The binder covered a surface of short helices and loops, with a pair of arginines on one side, a hydrophobic patch on the other, and exposed backbone along the rim. That surface belonged to a methylated-DNA-[protein]-cysteine S-methyltransferase DNA binding domain-containing protein from Propionibacteriales. All structures and binding effects described here were predicted by a model, not measured in a laboratory.

Target sequence: MDEANEPGDLPERVRRAVRRVPPGTVVTYGDIAELVDTGPRQVGRIMATDAADTPWWRVVNASGRLPAGLLDEARKHWLDEQTISDPAASRVDLSAKRATWLLDPPSGGD

Starting design, an 88-residue minibinder: GIELVREEIKKAVKYIKDNGLDDEEKDDIIGSLLMYFGRMGLELEKFKEVYEEVKKLAEENPELKEIYELIAEDMKDVIEAREEEENQ

Modelled complex:
């Protein structure tokens, strides 16, 4: 039984969606929200309780940023994953690094 | 601390206002703040303190009130959820 496809436990669905973001890419809170049919604020709230077990640094706001208090830790991950090349970057370039395929179903034919 | 959190909130609110962000972009920024609050590991009483400051900022800044109230609404939900967990 594939329980992963059932609607239901929203926090689990959010965490699964975040874990699917490939290293070296990012998405926005809105991208995750659209994928799991909720809002970006609810995504942030959910990630707040379990962020340690998910690649939280791969979810950024619409400007490609995270709050300044998270930047030191996030940059380590971004450099390791080649999401950024400048160790002092304050944001990720969403036009270059956004994992937009998560928003479009893999069935390219409609 | 609280001072850093207050400054992050003010920066986010000013950015939303100055750039006339739409609801989706605004909600995205608020989502990142909520995630940040959780990662800081603030004790519930400290988080309530920040919540009260946000409510005060909403009242003190009529032009920004709508944005501050959205943030306060989400923080209230977090507080209620955490209080429910502690009372179980």
């Amino acid at each position: 039984m594939d329980e992963a496809n059932e609607p239901g436990d929203l926090p689990e669905r959010v965490r699964r969606a975040v874990r699917r973001v490939p290293p070296g890419t990012v998405v926005t809170y809105g991208d995750i929200a659209e994928l799991v049919d909720t809002g970006p604020r609810q995504v942030g709230r959910i990630m707040a309780t379990d962020a340690a077990d998910t690649p939280w640094w791969r979810v950024v706001n619409a400007s490609g940023r995270l709050p300044a208090g998270l930047l030191d830790e996030a940059r380590k991950h971004w450099l390791d994953e080649q999401t950024i090349s400048d160790p002092a970057a304050s944001r990720v370039d969403l036009s270059a690094k956004r994992a937009t395929w998560l928003l479009d179903p893999p069935s390219g034919g409609d | 601390g609280i001072e850093l959190v207050r400054e992050e909130i003010k920066k986010a609110v000013k950015y939303i206002k100055d750039n006339g962000l739409d609801d989706e972009e605004k909600d995205d920024i608020i989502g990142s703040l909520l995630m940040y609050f959780g990662r800081m590991g603030l004790e519930l009483e400290k988080f309530k303190e920040v919540y009260e400051e946000v409510k005060k900022l909403a009242e003190e800044n009529p032009e920004l009130k709508e944005i501050y109230e959205l943030i306060a609404e989400d923080m209230k939900d977090v507080i209620e959820a955490r209080e429910e967990e502690e009372n179980q």

Binder helix 2 made most of the contacts, helix 4 faced target Arg41 and Arg45, and helix 1 reached target Pro67 and Ala68. Each candidate was made by editing the template, the best binder so far.

Candidate 1 carried Leu33Phe and Val78Glu. Leu33 in helix 2 had grazed target Pro67, and Val78 in helix 4 had rested on target Arg45. The candidate was predicted to bind worse. Phe33 settled against Pro67, but binder Glu8 lost that contact, and Glu78 hardly reached Arg45. The larger ring may simply have displaced a useful neighbour.

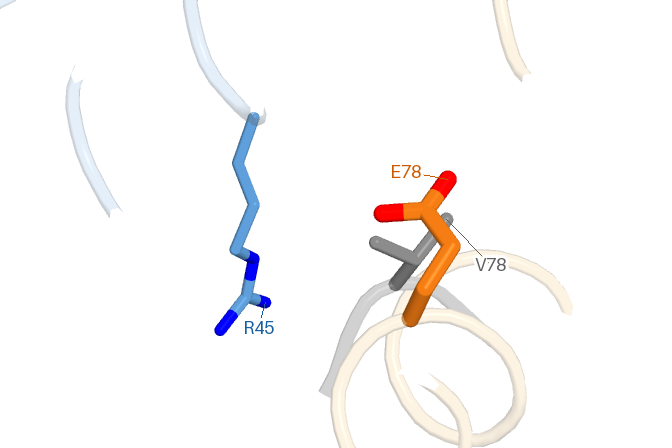
Val78Glu beside target Arg45, with the old side chain in gray, the new one in orange and the target's residues in blue. The close-ups each come from a single predicted structure, whose polar contacts are dashed; the text counts only contacts that most of the models share.

Candidate 2 paired Arg39Phe with Val78Glu, again replacing the valine against target Arg45. Arg39 in helix 2 had lain on target Trp56 and Leu70 and formed a salt bridge with target Glu73. The prediction was about level, so the template stayed. Phe39 kept the hydrophobic contacts and added target Ala51, while binder Glu78 and Asp77 both paired with Arg45. These gains may have offset the lost salt bridge.

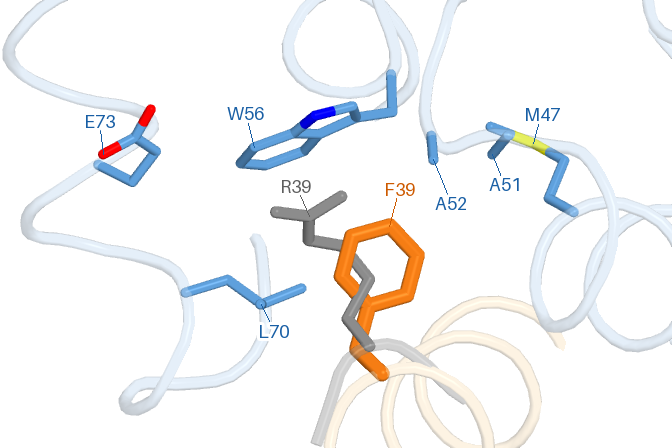
Arg39Phe among target Ala51, Trp56, Leu70 and Glu73.

Candidate 3 combined Met35Tyr and Asp77Ala. Met35 in helix 2 had touched target Tyr29, Gly44, Met47, Trp56 and Leu70, whereas Asp77 in helix 4 had only brushed target Arg45. It came out neither ahead nor behind in the prediction and was not kept. Tyr35 covered much the same patch, exchanging Gly44 for target Ala48, and Ala77 made no lasting contact. The patch appeared to accommodate a ring without obvious benefit.

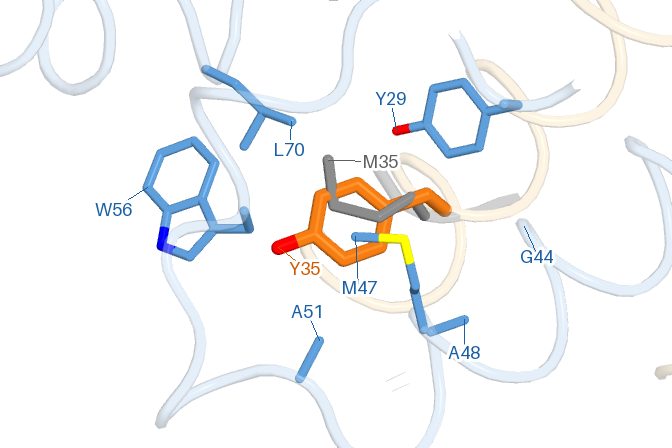
Met35Tyr among target Tyr29, Gly44, Met47, Ala48, Trp56 and Leu70.

Candidate 4 introduced Asp28Gln and Leu34Met in helix 2. Asp28 had hydrogen-bonded to the backbone of target Tyr29, Gly30 and Ala62, and Leu34 had leaned on target Arg41 and Arg45. It was predicted to bind better and became the template. Gln28 kept those bonds and also reached target Pro40, while Met34 lay against target Gly44 and Arg45. Binder Leu70 and Glu73 engaged Arg41, which lost its salt bridge to binder Asp27. The longer side chains probably fitted the surface better, though their contributions could not be separated.

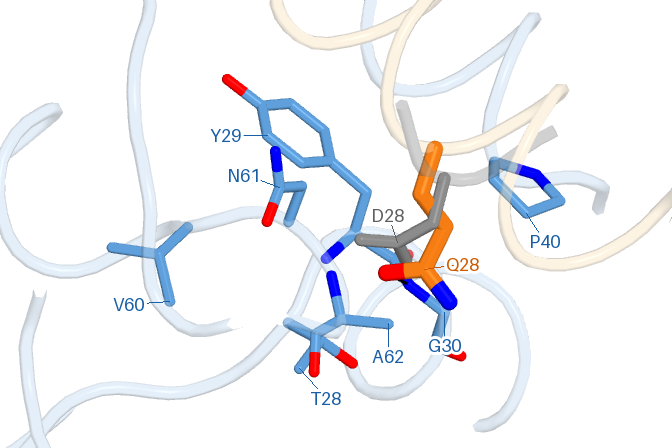
Asp28Gln near target Tyr29, Gly30, Pro40, Asn61 and Ala62.

In candidate 5, the edits were Met35Leu and Asp74Leu. Met35 had occupied the hydrophobic patch, and Asp74 in helix 4 had formed salt bridges with both target Arg41 and Arg45. This pair came out behind in the prediction. Leu35 no longer reached target Tyr29, Leu74 merely rested on Arg41, and binder Glu73 and Asp77 lost their salt bridges too. Disruption of the charge pairing around the arginines was a likely cost.

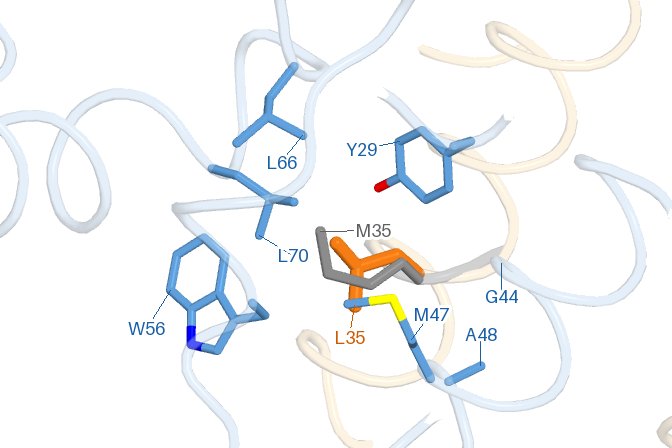
Met35Leu facing target Tyr29, Met47, Trp56 and Leu70.

Candidate 6 put Glu8Tyr together with Asp74Leu. Glu8 in helix 1 had touched target Pro67 and bonded to the backbone of target Ala68 and Gly69, while Asp74 had bridged the arginines. Predicted binding was much worse. Tyr8 kept the Gly69 bond but lost the Ala68 bond and the Pro67 contact. Leu74 touched both arginines without balancing their charge, so the design had plausibly weakened at two separate sites.

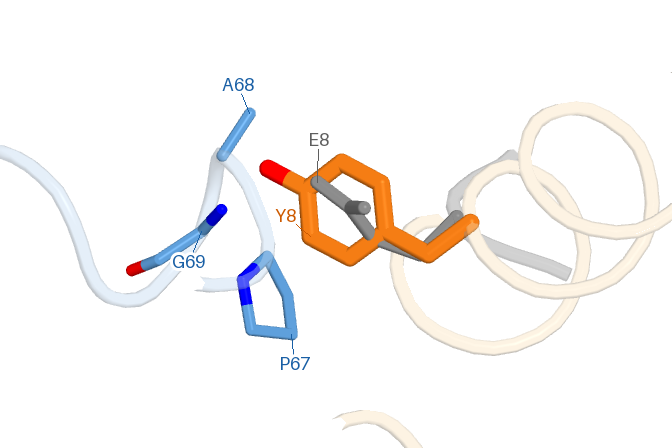
Glu8Tyr alongside target Pro67, Ala68 and Gly69.

Candidate 7 changed helix 2 with Glu25Asn and Met34His. Glu25 had skimmed target Ala62, and Met34 had lain against target Gly44 and Arg45. It fell far behind in the prediction. Asn25 sat against Ala62 and His34 kept methionine's partners, but binder Gln28 lost its packing against target Tyr29 and Asn61. A rigid, polar ring may have shifted the helix, although the contacts did not clearly explain so large a drop.

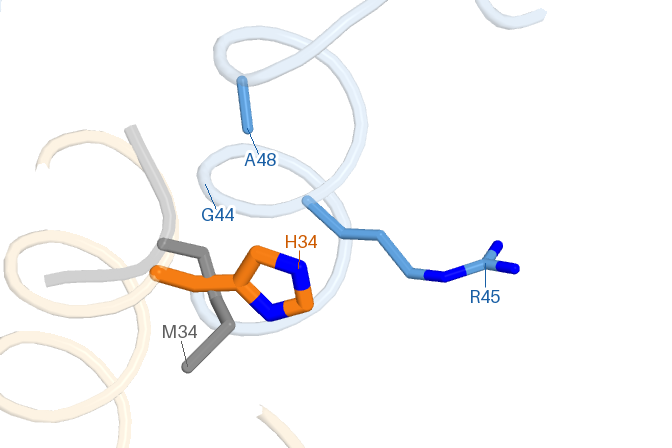
Met34His next to target Gly44, Arg45 and Ala48.

Tyr36His and Leu70Glu made up candidate 8. Tyr36 in helix 2 had covered target Pro67, Gly69 and Leu70, and the binder's own Leu70, in helix 4, had touched target Arg41. The design was predicted to bind worse. His36 kept the same neighbours, and Glu70 gained a salt bridge and a hydrogen bond to Arg41. Those gains perhaps failed to repay the loss of hydrophobic surface.

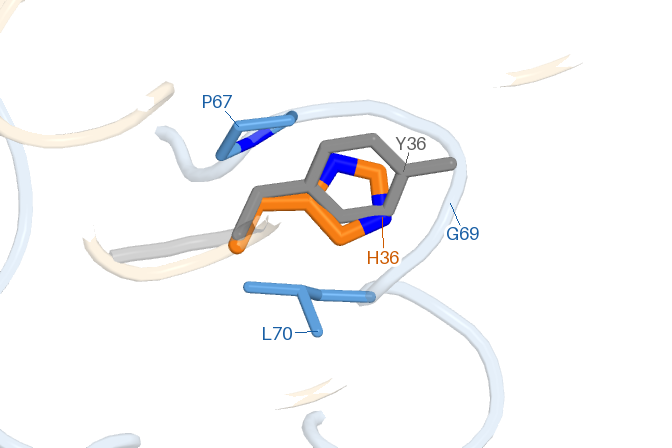
Tyr36His beside target Pro67, Gly69 and Leu70.

Candidate 9 carried Gly31Pro and Asp77Ser. Gly31 in helix 2 had been in faint contact with target Tyr29, Pro40, Arg41 and Gly44, and Asp77 had paired with target Arg45. The prediction placed it far behind the template. Pro31 pressed against Tyr29, Pro40 and Arg41, but Ser77 lost the salt bridge, and binder Gln28 lost its bond to Tyr29. Proline lacks a backbone hydrogen-bond donor and may have distorted the helix.

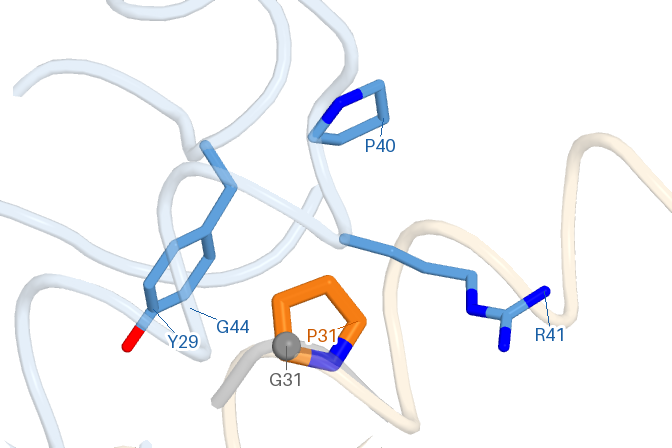
Gly31Pro amid target Tyr29, Pro40, Arg41 and Gly44.

Candidate 10 combined Asp27Trp and Glu73Gln. Asp27 in helix 2 had sat against target Pro40 and Arg41, and binder Glu73 in helix 4 had formed a salt bridge with that arginine. It was predicted to bind much worse. Trp27 touched only Arg41, Gln73 offered a hydrogen bond in place of the salt bridge, and binder Gln28 lost its bonds to target Tyr29 and Gly30. Both added bulk and reduced negative charge could have contributed.

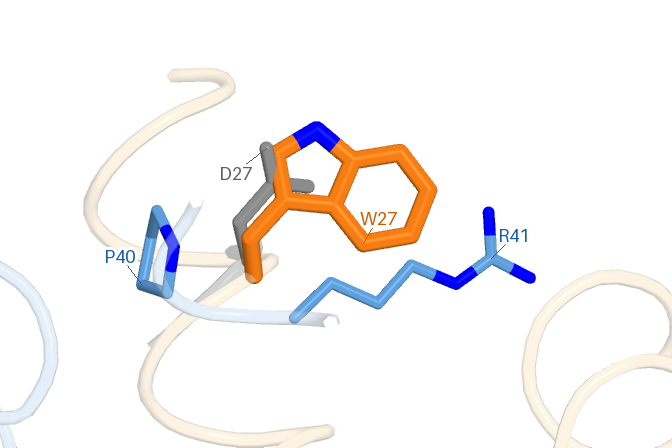
Asp27Trp near target Pro40 and Arg41.

In candidate 11, Gln28Asp accompanied Met34Ala. Gln28 had bonded to the target backbone and reached target Pro40, while Met34 had touched target Gly44 and Arg45. It came out behind in the prediction. Asp28 kept the backbone bonds but lost Pro40, and Ala34 lost Gly44, again suggesting that reach mattered at one or both positions.

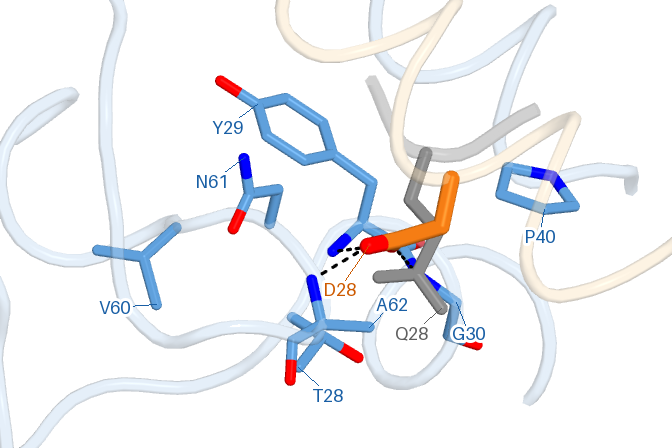
Gln28Asp among target Tyr29, Gly30, Pro40, Asn61 and Ala62.

Candidate 12 introduced Gly31Ala and Leu57Lys. Gly31 had only grazed target Tyr29, Pro40, Arg41 and Gly44, and Leu57 in helix 3 had no regular partner on the target. The candidate came out ahead in the prediction, and both edits entered the template. Ala31 rested on Tyr29, while Lys57 stayed off the interface. A methyl group probably filled a small gap and steadied the helix, though an indirect effect of the lysine remained possible.

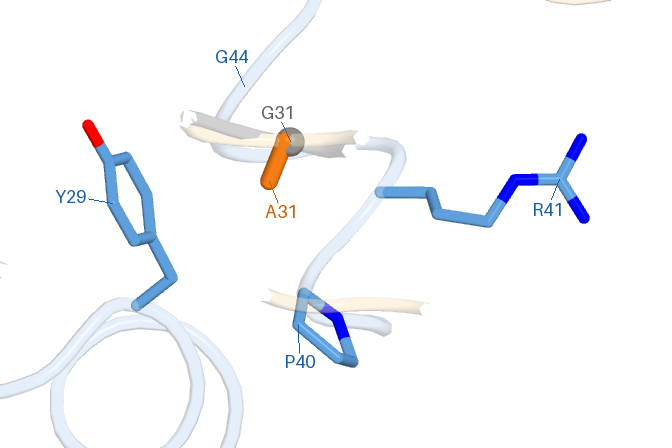
Gly31Ala facing target Tyr29, Pro40, Arg41 and Gly44.

Candidate 13 shortened two side chains with Glu8Asp and Met35Ala. Glu8 had held target Pro67, Ala68 and Gly69, and Met35 had touched target Tyr29, Met47 and Trp56. Binding was predicted to be worse. Asp8 preserved its contacts, but Ala35 lost Trp56, and binder Gln28 no longer lay against Tyr29. Alanine may have left too little side chain to bury in the patch.

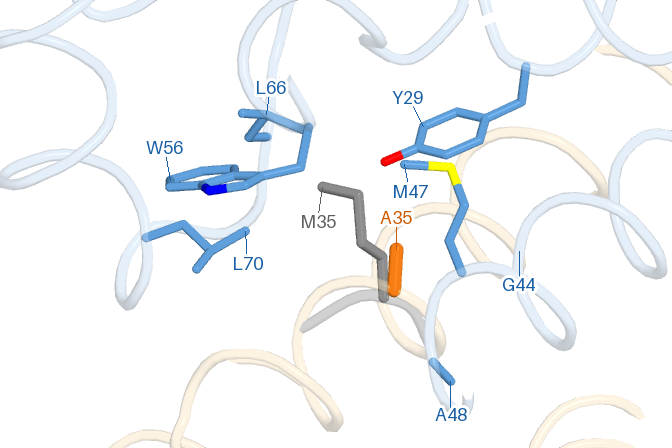
Met35Ala near target Tyr29, Met47 and Trp56.

Candidate 14 paired Asp27Gly with Leu70Phe, replacing two binder residues that had leaned on target Arg41. It landed far behind in the prediction. Gly27 scarcely reached the target, and Phe70 made a backbone hydrogen bond with Arg41 instead of packing against it. The arginine probably lost support, and glycine may also have loosened helix 2.

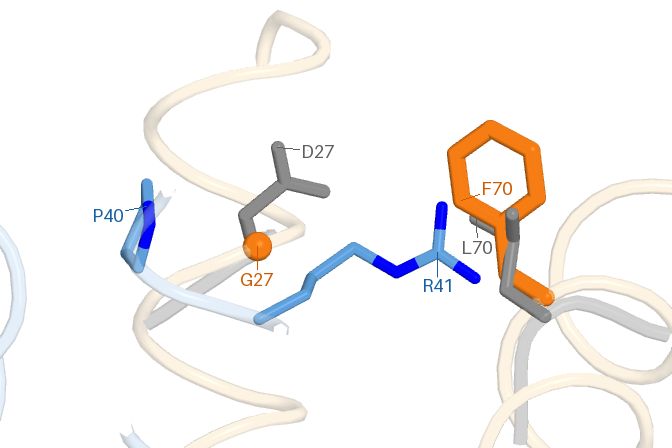
Asp27Gly and Leu70Phe around target Pro40 and Arg41.

Asp74Glu and Arg82Lys, both in helix 4, formed candidate 15. Asp74 had bridged target Arg41 and Arg45, while Arg82 had no persistent target contact. This design was predicted to bind much worse. Glu74 kept both salt bridges and Lys82 brushed target Ala48, but binder Leu70 and Glu73 lost their hold on Arg41, as did binder Met34 on Arg45. The longer acid may have moved the arginines away from their other partners.

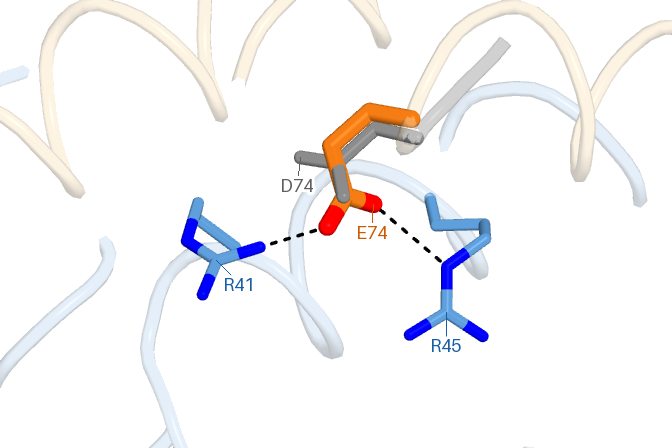
Asp74Glu with target Arg41 and Arg45.

Candidate 16 carried Glu25Ala and Met35Val. Glu25 had been at the fringe of target Ala62, and Met35 had contacted target Tyr29, Met47 and Trp56. It was predicted to bind better and replaced the template. Ala25 made no lasting contact and Val35 touched only Tyr29, while binder Arg39 gained a hydrogen bond to the backbone of target Ala52. The reduced packing did not explain the gain, though a compact valine might have let the helix seat differently.

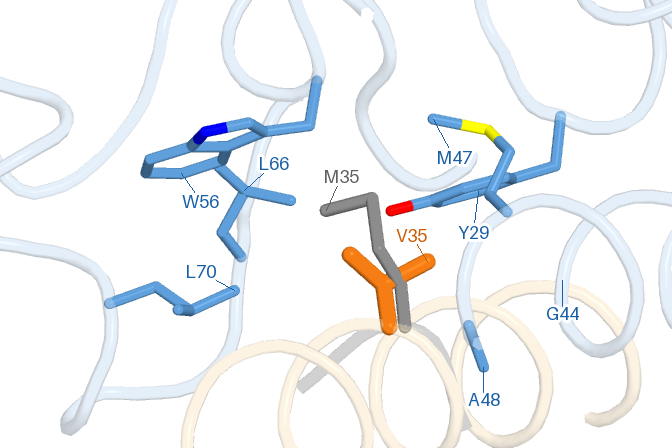
Met35Val beside target Tyr29, Met47 and Trp56.

Candidate 17 combined Glu8Lys and Arg39Lys. Glu8 had touched target Pro67 and Ala68 and bonded to target Gly69. Arg39 had covered target Trp56 and Leu70, with polar links to target Ala52 and Glu73. The candidate came out far behind in the prediction. Lys8 retained only glancing contact, and Lys39 kept the packing but neither polar link. Since losing Arg39 had been tolerated in candidate 2, the charge reversal at position 8 was a plausible main cause.

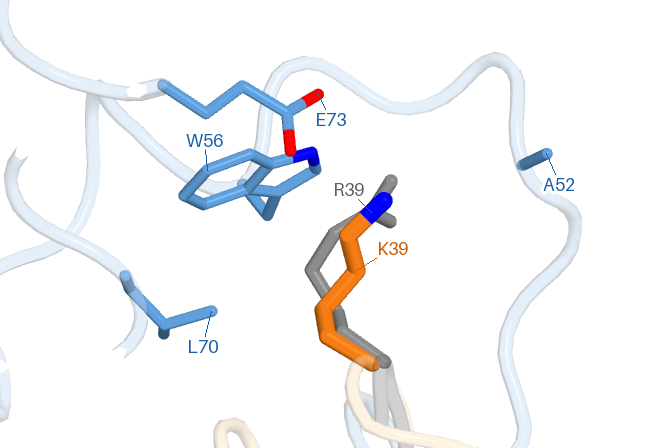
Arg39Lys among target Ala52, Trp56, Leu70 and Glu73.

In candidate 18, Asp27Trp accompanied Asp74Thr. Asp27 had rested on target Arg41, and Asp74 had paired with both target arginines. Predicted binding was far worse. Trp27 lay against target Pro40 and Arg41, but Thr74 had no stable contact with the target. The ring apparently could not compensate for removing two acids from a positively charged surface.

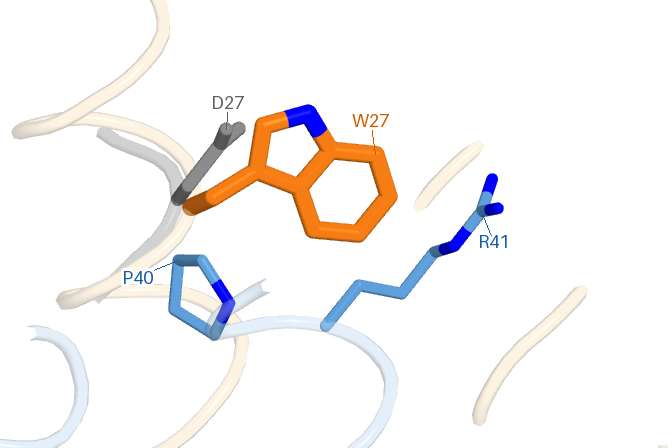
Asp27Trp alongside target Pro40 and Arg41.

The best design overall was candidate 16, which was predicted to bind far better than the start and had a confidently modelled interface. It carried Glu25Ala, Asp28Gln, Gly31Ala, Leu34Met, Met35Val and Leu57Lys.

Final sequence: GIELVREEIKKAVKYIKDNGLDDEAKDQIIASLMVYFGRMGLELEKFKEVYEEVKKKAEENPELKEIYELIAEDMKDVIEAREEEENQ

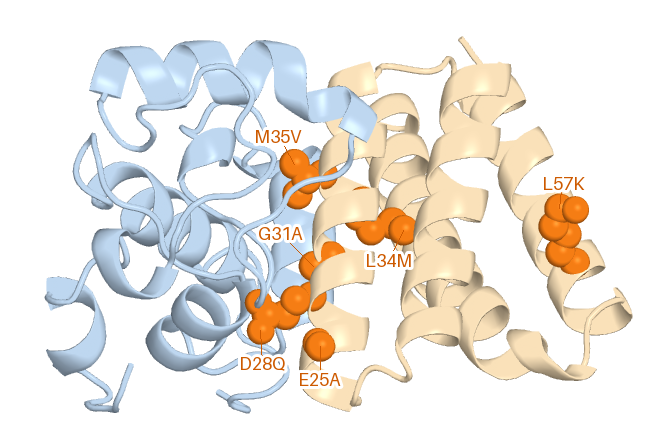
The final complex, with the target in pale blue, the binder in pale orange and side chains that differ from the start as orange spheres.

Because edits came in pairs, the preferences at single positions remained inferences. Most consistently, the predictions favored surrounding target Arg41 and Arg45 with acids. Binder Asp74 bridged both, supported by binder Asp27, Glu73 and Asp77, while binder Met34, Leu70 and Val78 supplied nonpolar packing. Every candidate that replaced Asp27 or Asp74 came out behind, even the one that kept the charge with glutamate.

Along the target's exposed backbone, the predictions favored long polar side chains: binder Gln28 for target Tyr29 and Gly30, and binder Glu8 for target Gly69. Against target Tyr29, they favored the compact nonpolar Ala31 and Val35 of the binder, and wider contact at position 35 was no guide to the outcome. Binder Tyr36 and Arg39 covered the rest of the hydrophobic patch, the arginine adding polar links at its edge. The choices to avoid, as far as the predictions showed, were removing or lengthening the acid at binder position 74, tryptophan or glycine at 27, proline at 31, histidine at 34, alanine at 34 or 35, and an aromatic or positive side chain at 8.